# Minibinder replacements against a PemK/MazF family toxin

The target was a type II toxin-antitoxin system PemK/MazF family toxin from Actinomycetes.

Target sequence: MRRGEVWWAEFDERRPVVLLGGDESSGFQVLQIVPPSGIDISGLGIEVQIGAIEGLPYQGVLRLGFPNPEFAFCTWLTTVTAESLRERAMVLTSAKLDEIDEALRLTAQPQESTPEATARLNEIRDALRRGEFQN

Starting minibinder sequence: GRRDSYEQSVVNKKNPGRKDYYAVTLLYDDKNRIVSVRVERMSDGASFSYDDSDLTEEQRNMTFVEAIKFIKKEVRKKLQ

Predicted complex (target, then binder):
């Protein structure tokens, strides 16, 4: 279980995740891959495409939010145990890992809210919530 | 401290063929003990939160697997 592997992990159900690091003693830090929503989150976060190009059977995204208490549900970063990692799906290329690392670097930096981003925040939250029910 | 966020589904009591989805956020102190739990239902934003005074010592030290089970129980109690 190494950084850059994609695994099917056991949450309440199986979900695909990208391993970012860790070990059996401290746990594995993972980013959950989610279905694309079609929603532009510019100014609030970054989406990294993960899917058919990388050999997955479907298109997914890693969604990374800038630091913002009102947008906390946008980055699905968590720590899981080895017992939760059930099946390795693939290994990402170094180019895709570099893209993920850059997105993580950019979204770790504080962002001043613009009036445009603030006005869109509630609309984007509502749209993301509606997407969960329609799928 | 560390922040963990993940999505968890729980079966809808009124329509057992459907699942509601919940955003879970866990905040940890420097000793990797949970100091905050926040849960938000994705469909309508209904939510609850616990701080460290609301949690037992066992709950503050739960593993990921234990947290999944705990959240399912608390959602059924608080939001269903």
């Amino acid at each position: 279980m190494r950084r850059g592997e994609v695994w099917w992990a056991e949450f309440d159900e199986r979900r695909p995740v990208v391993l970012l690091g860790g070990d059996e003693s401290s746990g594995f830090q993972v980013l959950q891959i989610v279905p694309p929503s079609g929603i532009d989150i510019s100014g609030l976060g970054i989406e990294v495409q993960i899917g058919a190009i990388e050999g997955l059977p479907y298109q997914g995204v890693l969604r990374l939010g800038f630091p913002n208490p009102e947008f906390a549900f946008c980055t699905w970063l968590t720590t899981v145990t080895a017992e939760s990692l059930r099946e390795r799906a693939m290994v990402l290329t170094s180019a895709k890992l570099d893209e993920i690392d850059e997105a993580l670097r950019l979204t770790a930096q504080p962002q001043e809210s613009t009036p445009e981003a603030t006005a869109r925040l509630n609309e984007i939250r509502d749209a993301l919530r509606r997407g969960e029910f329609q799928n | 401290g560390r922040r963990d966020s993940y999505e968890q589904s729980v079966v809808n009591k009124k329509n057992p063929g459907r699942k509601d989805y919940y955003a879970v956020t866990l905040l940890y102190d420097d000793k990797n003990r949970i100091v905050s739990v926040r849960v938000e239902r994705m469909s309508d934003g209904a939510s609850f939160s616990y701080d460290d005074s609301d949690l037992t010592e066992e709950q503050r030290n739960m593993t990921f697997v234990e947290a999944i089970k705990f959240i399912k129980k608390e959602v059924r109690k608080k939001l269903q």

Every structure and binding outcome here was computed, and none came from an experiment.

## Trial 1: Arg2Leu and Glu7Asp

Arg2Leu with Glu7Asp was predicted to hurt binding badly, and the starting design remained the baseline. Binder Glu7 had formed a salt bridge with target Arg15, hydrogen-bonded to target Gln32 and rested against target Trp76, while binder Arg2 only grazed target Thr79. The variant could not be placed reliably on the target. Aspartate keeps the charge but is one carbon shorter, so lost reach may have mattered, although neither replacement was tested alone.

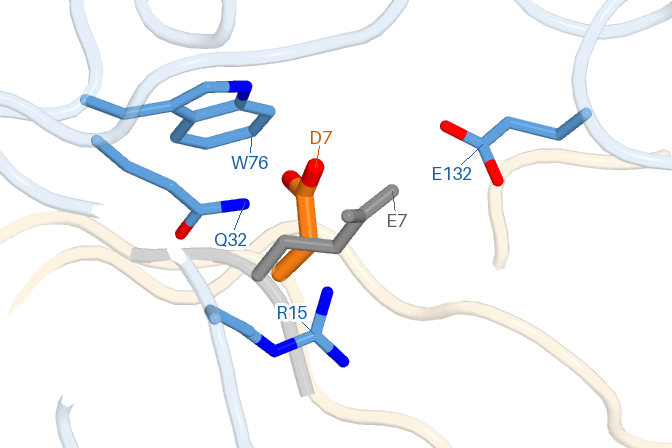
Glu7Asp, with the old side chain in gray, the new one in orange, and target Arg15, Gln32, Trp76 and Glu132 in blue. The close-ups each come from a single predicted structure, whose polar contacts are dashed; only those that persist from model to model count as bonds in the text.

## Trial 2: Ser9Val, Ala23Leu, Glu40Lys and Gly45Phe

The bottom line on these replacements was far poorer predicted binding, and they were dropped. No dependable complex emerged, leaving only the old contacts as clues. Valine lacks the hydroxyl that binder Ser9 had offered target Asp12, and leucine added bulk where binder Ala23 met target Trp76. Lysine reversed the charge of binder Glu40, which had paired with target Arg129, a residue that binder Gly45 also brushed. Any of these could have contributed.

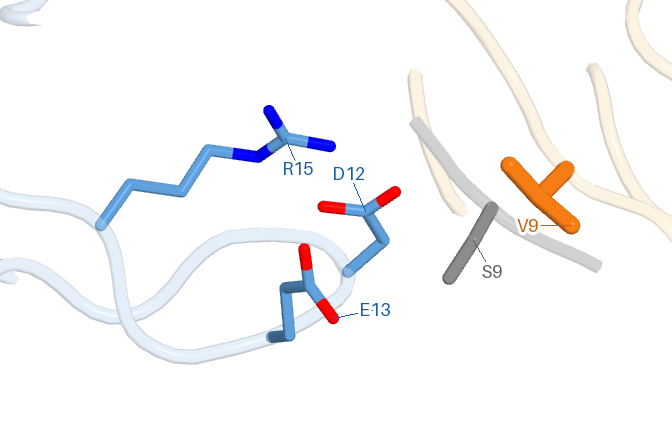
Ser9Val beside target Asp12, Glu13 and Arg15.

## Trial 3: Arg3His and Tyr6Phe

The sequence containing Arg3His and Tyr6Phe was predicted to bind more loosely and was not kept. Binder Phe6 lay against target Phe11 and Thr78 as the tyrosine had, and binder position 3 stayed at the fringe of the interface. Nearby, binder Glu7 lost its hydrogen bond to target Gln32. These small differences did not clearly explain the result.

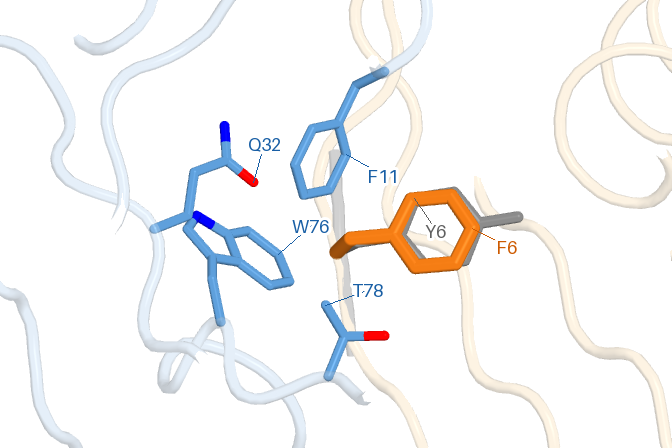
Tyr6Phe with target Phe11, Gln32, Trp76 and Thr78.

## Trial 4: Arg2Ser, Asp4Ser, Ser43Thr and Asp44Tyr

This set hurt modelled binding severely, so the baseline stood. On the binder's first strand, Ser4 kept the hydrogen bond that Asp4 had made to the backbone of target Thr79, but lost those to the side chains of target Thr78 and Thr79. Binder Ser2 made no lasting contact.

The binder also shifted. Its loop position 43 moved from target Phe133 to Leu128, and its new Tyr44 engaged target Arg125, while the salt bridge from binder Glu40 to target Arg129 disappeared. The new loop contacts apparently did not make up for the losses.

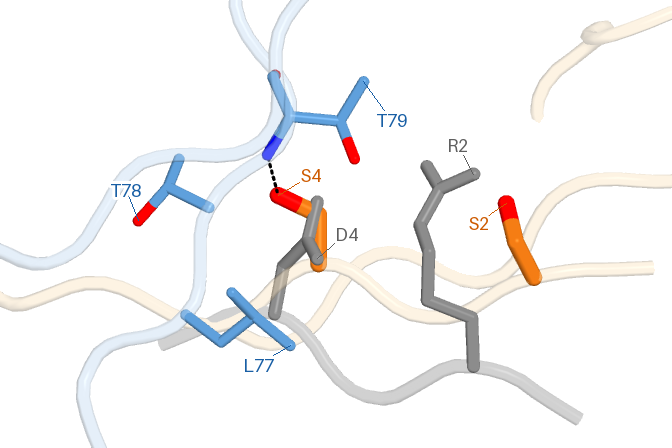
Asp4Ser and Arg2Ser alongside target Leu77, Thr78 and Thr79.

## Trial 5: Ser9Asn and Val65Ala

The verdict on Ser9Asn with Val65Ala was improved predicted binding, and both entered the baseline. Binder Asn9 kept a backbone hydrogen bond to target Asp12 but gave up the serine's side-chain bond. In the binder's second helix, alanine withdrew the faint contacts of Val65 with target Thr81, Glu83 and Ser84. The contacts did not account for the gain. The bond between binder Glu7 and target Gln32 vanished here too, making its loss a doubtful explanation for trial 3.

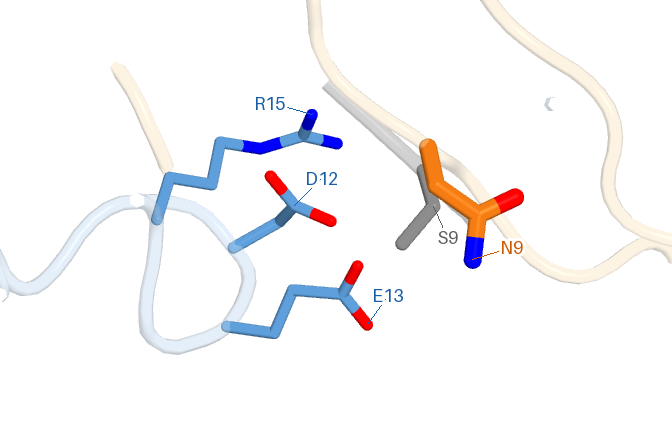
Ser9Asn beside target Asp12, Glu13 and Arg15.

## Trial 6: Asp4Val and Tyr6Phe

The sequence containing Asp4Val and Tyr6Phe was computed to bind far more loosely and was set aside. Binder Val4 still touched target Thr78, but its nonpolar side chain could not reproduce the aspartate's hydrogen bonds to target Thr78 and Thr79. As the binder moved, its Phe6 left target Phe11 and Thr78. The backbone bond from binder Ser5 to target Leu77 broke, as did the salt bridge from binder Glu7 to target Arg15, suggesting that the first strand had lost its anchoring.

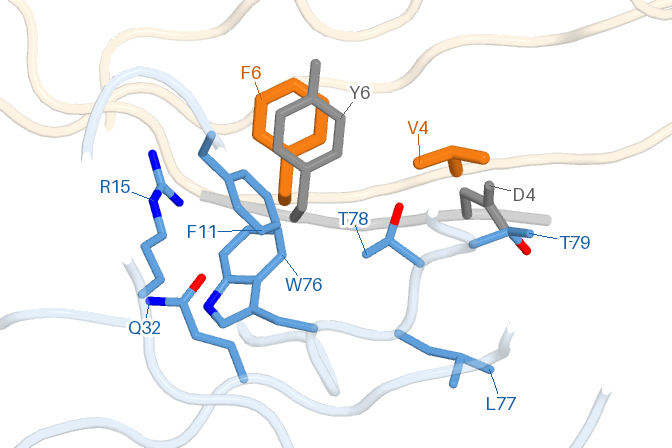
Asp4Val and Tyr6Phe with target Phe11, Arg15, Trp76, Leu77, Thr78 and Thr79.

## Trial 7: Asp4Val and Gln59Met

Asp4Val with Gln59Met greatly hurt predicted binding, leaving the baseline unchanged. Binder position 59, in the first helix, had no stable target contact before or after, and binder Val4 only skimmed target Phe11, Thr78 and Thr79. The binder shifted again, and its Glu7 and Lys19 lost their salt bridges to target Arg15 and Glu13, respectively. Together with trial 6, this pointed to Asp4Val as the likely cause, perhaps because the target's threonines favored a hydrogen-bond acceptor.

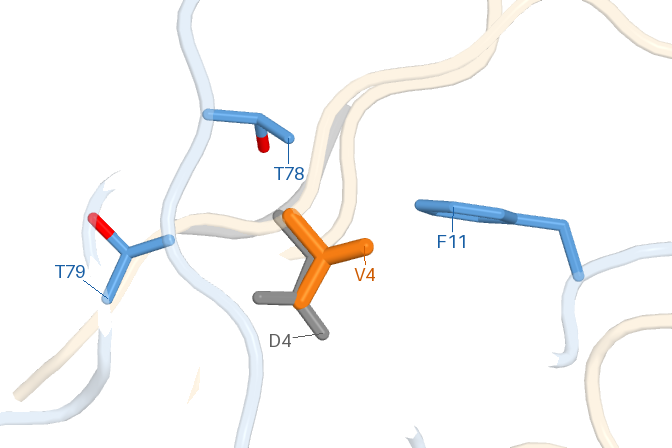
Asp4Val near target Phe11, Thr78 and Thr79.

## Trial 8: Asn9Ser, Val11Pro, Met42Phe and Asp54Glu

The net result of these replacements was essentially unaffected predicted binding, and none was carried forward. In a binder loop, Met42 had lain against target Phe73 and Trp76, whereas phenylalanine met target Trp76 and Leu128, trading one hydrophobic partner for another. Binder Ser9 regained its side-chain bond to target Asp12, and binder positions 11 and 54 stayed off the interface. The changes may each have been neutral or may have cancelled out.

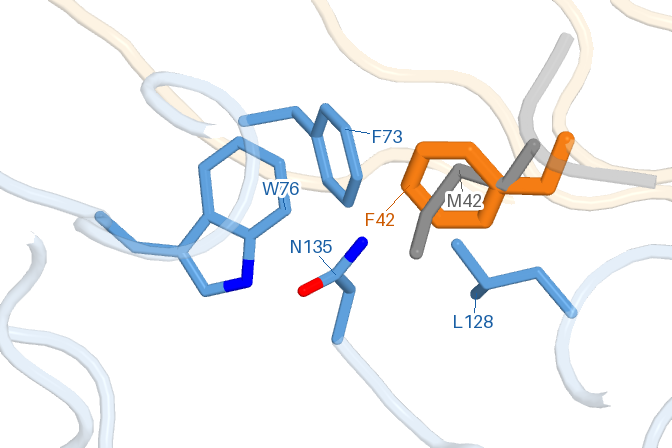
Met42Phe among target Phe73, Trp76, Leu128 and Asn135.

## Trial 9: Asp4Asn and Ser5Leu

The sequence containing Asp4Asn and Ser5Leu was expected to bind much more loosely and was discarded. It had no trustworthy placement on the target. Asparagine resembles aspartate in shape but loses the charge and swaps an acceptor oxygen for a donor group, which may have upset the bonds to target Thr78 and Thr79. Leucine could also have crowded the spot where binder Ser5 touched target Trp76 and paired with the backbone of target Leu77.

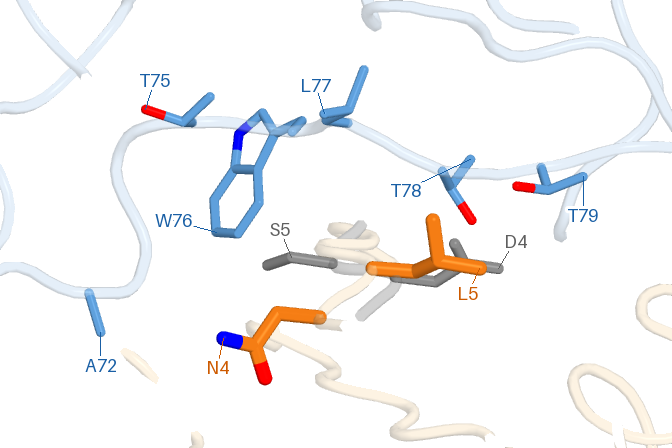
Asp4Asn and Ser5Leu with target Trp76, Leu77, Thr78 and Thr79.

## Trial 10: Glu7Gln and Phe64Tyr

Glu7Gln with Phe64Tyr hurt computed binding, and the baseline held. Binder Gln7 stayed against target Trp76 and reached target Asn135, but the neutral amide could not keep the salt bridge to target Arg15. In the binder's second helix, Tyr64 retained contact with target Phe11 and lost target Val80. The missing charge, a hydroxyl added at a nonpolar patch, or both could have been responsible.

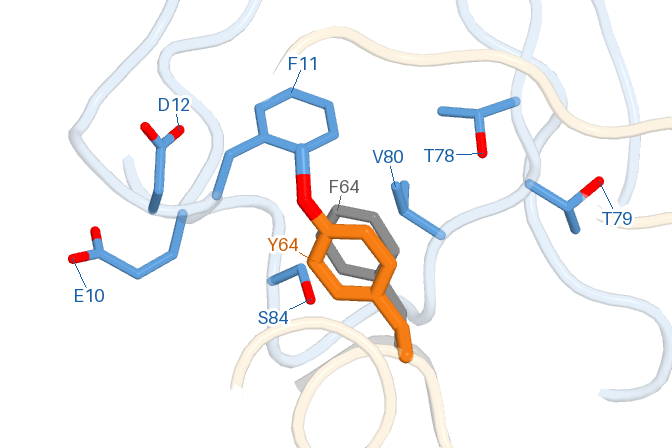
Phe64Tyr with target Phe11, Thr78, Val80 and Ser84.

## Trial 11: Arg2Glu and Phe64His

The bottom line on Arg2Glu with Phe64His was much poorer predicted binding, so neither was retained. The variant gave no credible bound arrangement. In the baseline, binder Arg2 had hydrogen-bonded to target Thr79, and glutamate both shortened that side chain and reversed its charge. Histidine offered a smaller, more polar ring than binder Phe64, plausibly a weaker match for target Phe11 and Val80.

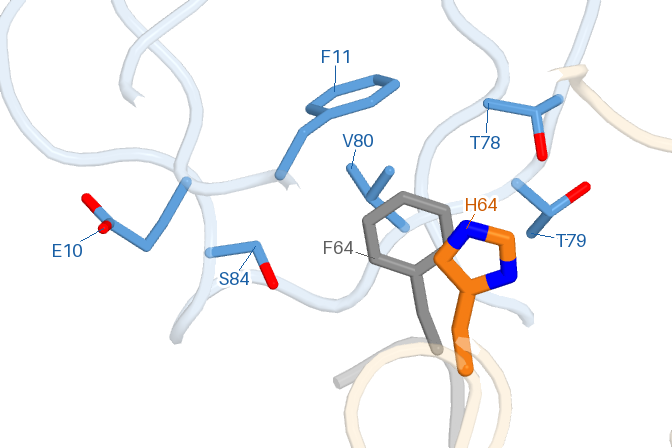
Phe64His with target Phe11, Thr78, Val80 and Ser84.

## Trial 12: Glu7Tyr and Asn9Tyr

The sequence containing Glu7Tyr and Asn9Tyr was modelled as binding far more loosely and was rejected. Its position on the target was uncertain. Tyrosine removed the charge that binder Glu7 had presented to target Arg15, and another large ring arrived where the backbone of binder Asn9 had bonded to target Asp12. Shortening, neutralizing and enlarging Glu7 had now all accompanied losses, though always alongside another replacement.

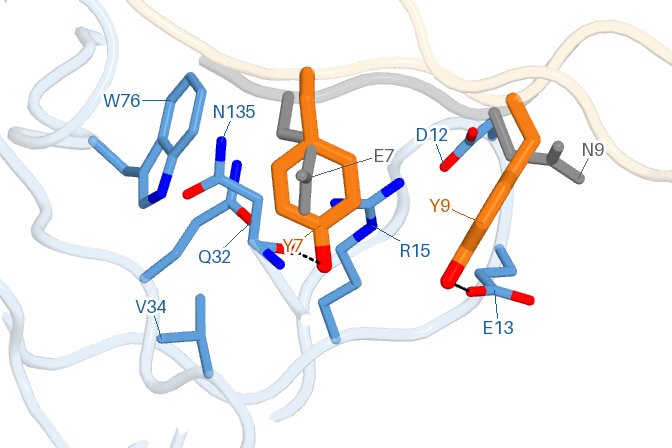
Glu7Tyr and Asn9Tyr with target Asp12, Glu13, Arg15, Gln32 and Trp76.

## Trial 13: Arg3Gln and Ala23Pro

Arg3Gln with Ala23Pro did heavy harm to predicted binding, and the baseline stayed. Binder Gln3 lost the arginine's slight contacts with target Ala72 and Leu77. In the binder's second strand, Pro23 kept target Trp76 but lost target Phe73. Binder Arg2 also lost its bond to target Thr79, and binder Tyr6 left target Thr78. Proline restricts the backbone and lacks an amide hydrogen, so it may have distorted the sheet that presented these residues.

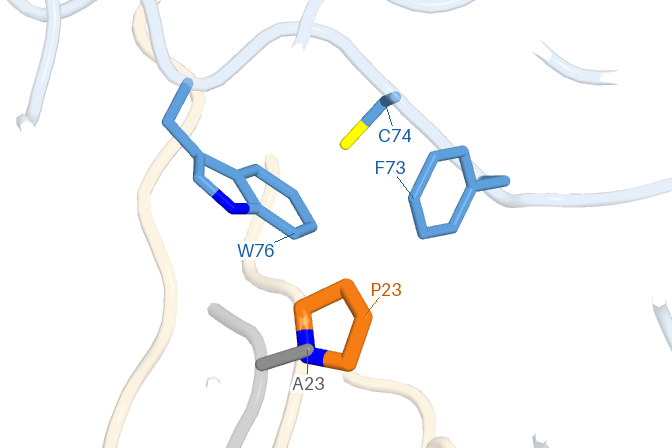
Ala23Pro beside target Phe73, Cys74 and Trp76.

## Trial 14: Met42Leu and Phe64Ile

The verdict on Met42Leu with Phe64Ile was improved computed binding, and both joined the baseline. Binder Leu42 kept target Phe73 while releasing target Trp76. Binder Ile64 held target Phe11 and Val80 and added target Thr78. That threonine gained a hydrogen bond with the backbone of binder Ser5, while losing its bond to binder Asp4 and its contact with binder Tyr6. Broader nonpolar packing at binder position 64 may have helped, but its effect could not be separated from that of Met42Leu.

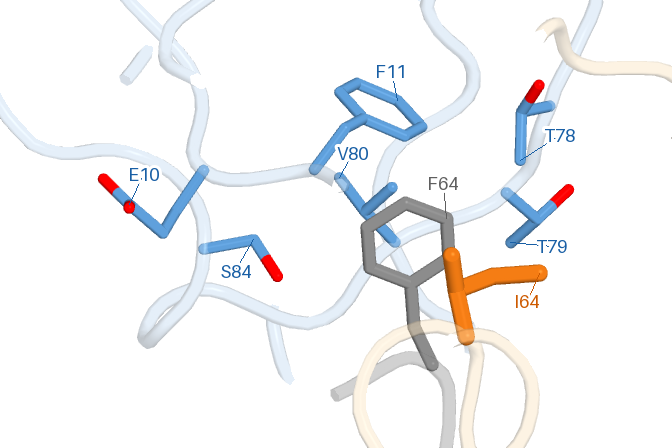
Phe64Ile with target Phe11, Thr78, Val80 and Ser84.

## Trial 15: Gln8Met and Asn9Ser

The sequence containing Gln8Met and Asn9Ser was predicted to bind more loosely and was not adopted. Binder Met8 rested on target Asp12 as glutamine had, and binder Ser9 restored a side-chain bond to it. Meanwhile, binder Ile64 came away from target Phe11 and Thr78, and binder Ser5 lost its bond to that threonine. These losses may have outweighed the regained contacts, which included the bond from binder Asp4 to target Thr78.

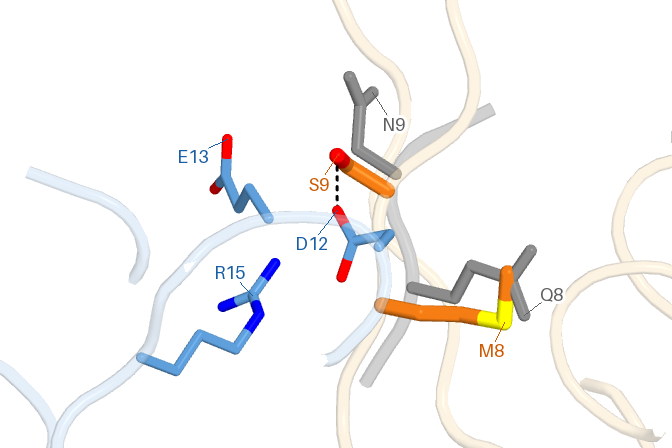
Asn9Ser and Gln8Met beside target Asp12, Glu13 and Arg15.

## Trial 16: Arg18Lys and Ile64Phe

Arg18Lys with Ile64Phe hurt modelled binding, so the baseline was kept. Neither residue at binder loop position 18 contacted the target consistently. Binder Phe64 touched target Phe11 and Val80 but not Thr78, which returned to binder Asp4 and Tyr6 at the expense of Ser5. This reversed much of the rearrangement in trial 14, consistent with a benefit when binder position 64 also reached target Thr78.

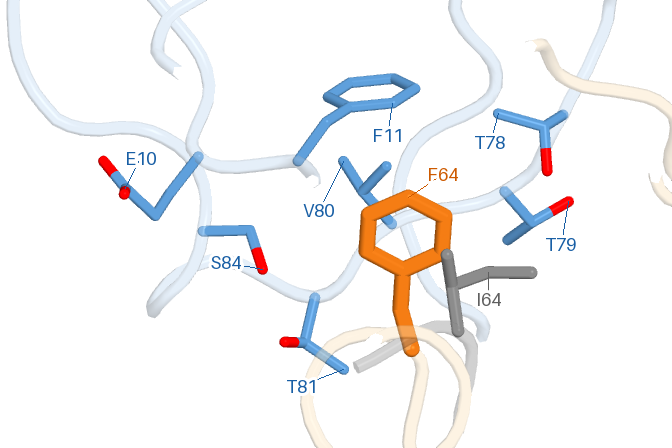
Ile64Phe with target Phe11, Thr78, Val80 and Ser84.

## Trial 17: Gln8Met, Glu40Asn, Ile64Phe and Phe70Ala

The bottom line on this set was improved predicted binding, and it became the baseline. The binder settled into a new position in which its Phe64 reached target Thr78 as well as Phe11 and Val80. Binder Tyr6 gained hydrogen bonds to target Asp12 and Arg15, which binder Met8 only brushed. In exchange, binder Asn9 lost its backbone bond to target Asp12, and binder Lys19 its salt bridge to target Glu13.

Binder positions 40 and 70 had no persistent target contact before or after. Since Gln8Met and Ile64Phe had each appeared in weaker-ranked variants, the gain probably depended on the combination and the shifted fit.

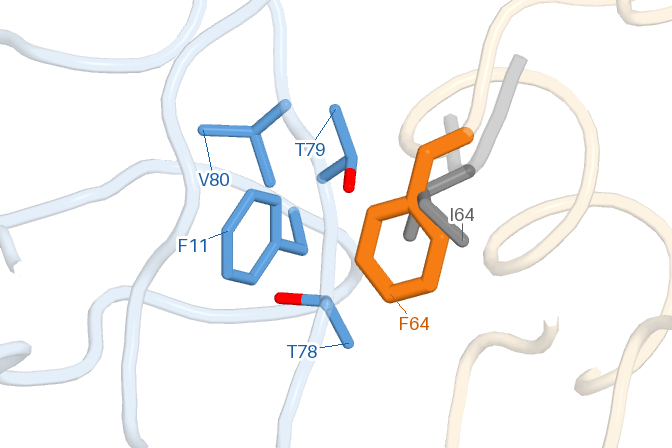
Ile64Phe with target Phe11, Thr78, Thr79 and Val80.

## The resulting design

The best design came from trial 17 and was predicted to bind far better than the start, with a confidently modelled interface. It carried Gln8Met, Ser9Asn, Glu40Asn, Met42Leu, Val65Ala and Phe70Ala, with position 64 back at phenylalanine.

Final sequence: GRRDSYEMNVVNKKNPGRKDYYAVTLLYDDKNRIVSVRVNRLSDGASFSYDDSDLTEEQRNMTFAEAIKAIKKEVRKKLQ

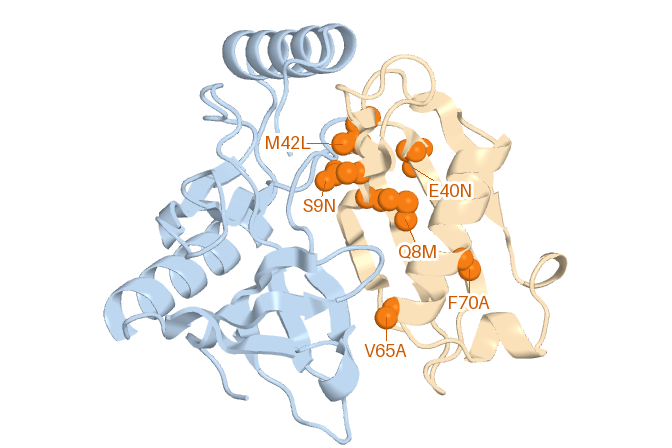
The whole final complex, with the target in pale blue, the binder in pale orange and side chains that differ from the start as orange spheres.

## What the predictions favored

The predictions favored a binder whose first strand kept its polar anchors: Asp4 beside target Thr78 and Thr79, a small Ser5 pairing backbones with target Leu77, and Glu7 with the charge and length to reach target Arg15. Tyrosine suited binder position 6, where it ultimately combined packing against target Phe11 with hydrogen bonds to target Asp12 and Arg15.

Around that strand, they favored nonpolar side chains: a small Ala23 against target Trp76, Leu42 against target Phe73 and Leu128, and isoleucine or phenylalanine at binder position 64, depending on the fit, covering target Phe11, Thr78 and Val80.

They disfavored variants that replaced binder Asp4 or Glu7, removed the Tyr6 hydroxyl, put a polar ring at position 64, or placed leucine or proline at position 23. Because every trial combined replacements, each of these preferences remained an inference.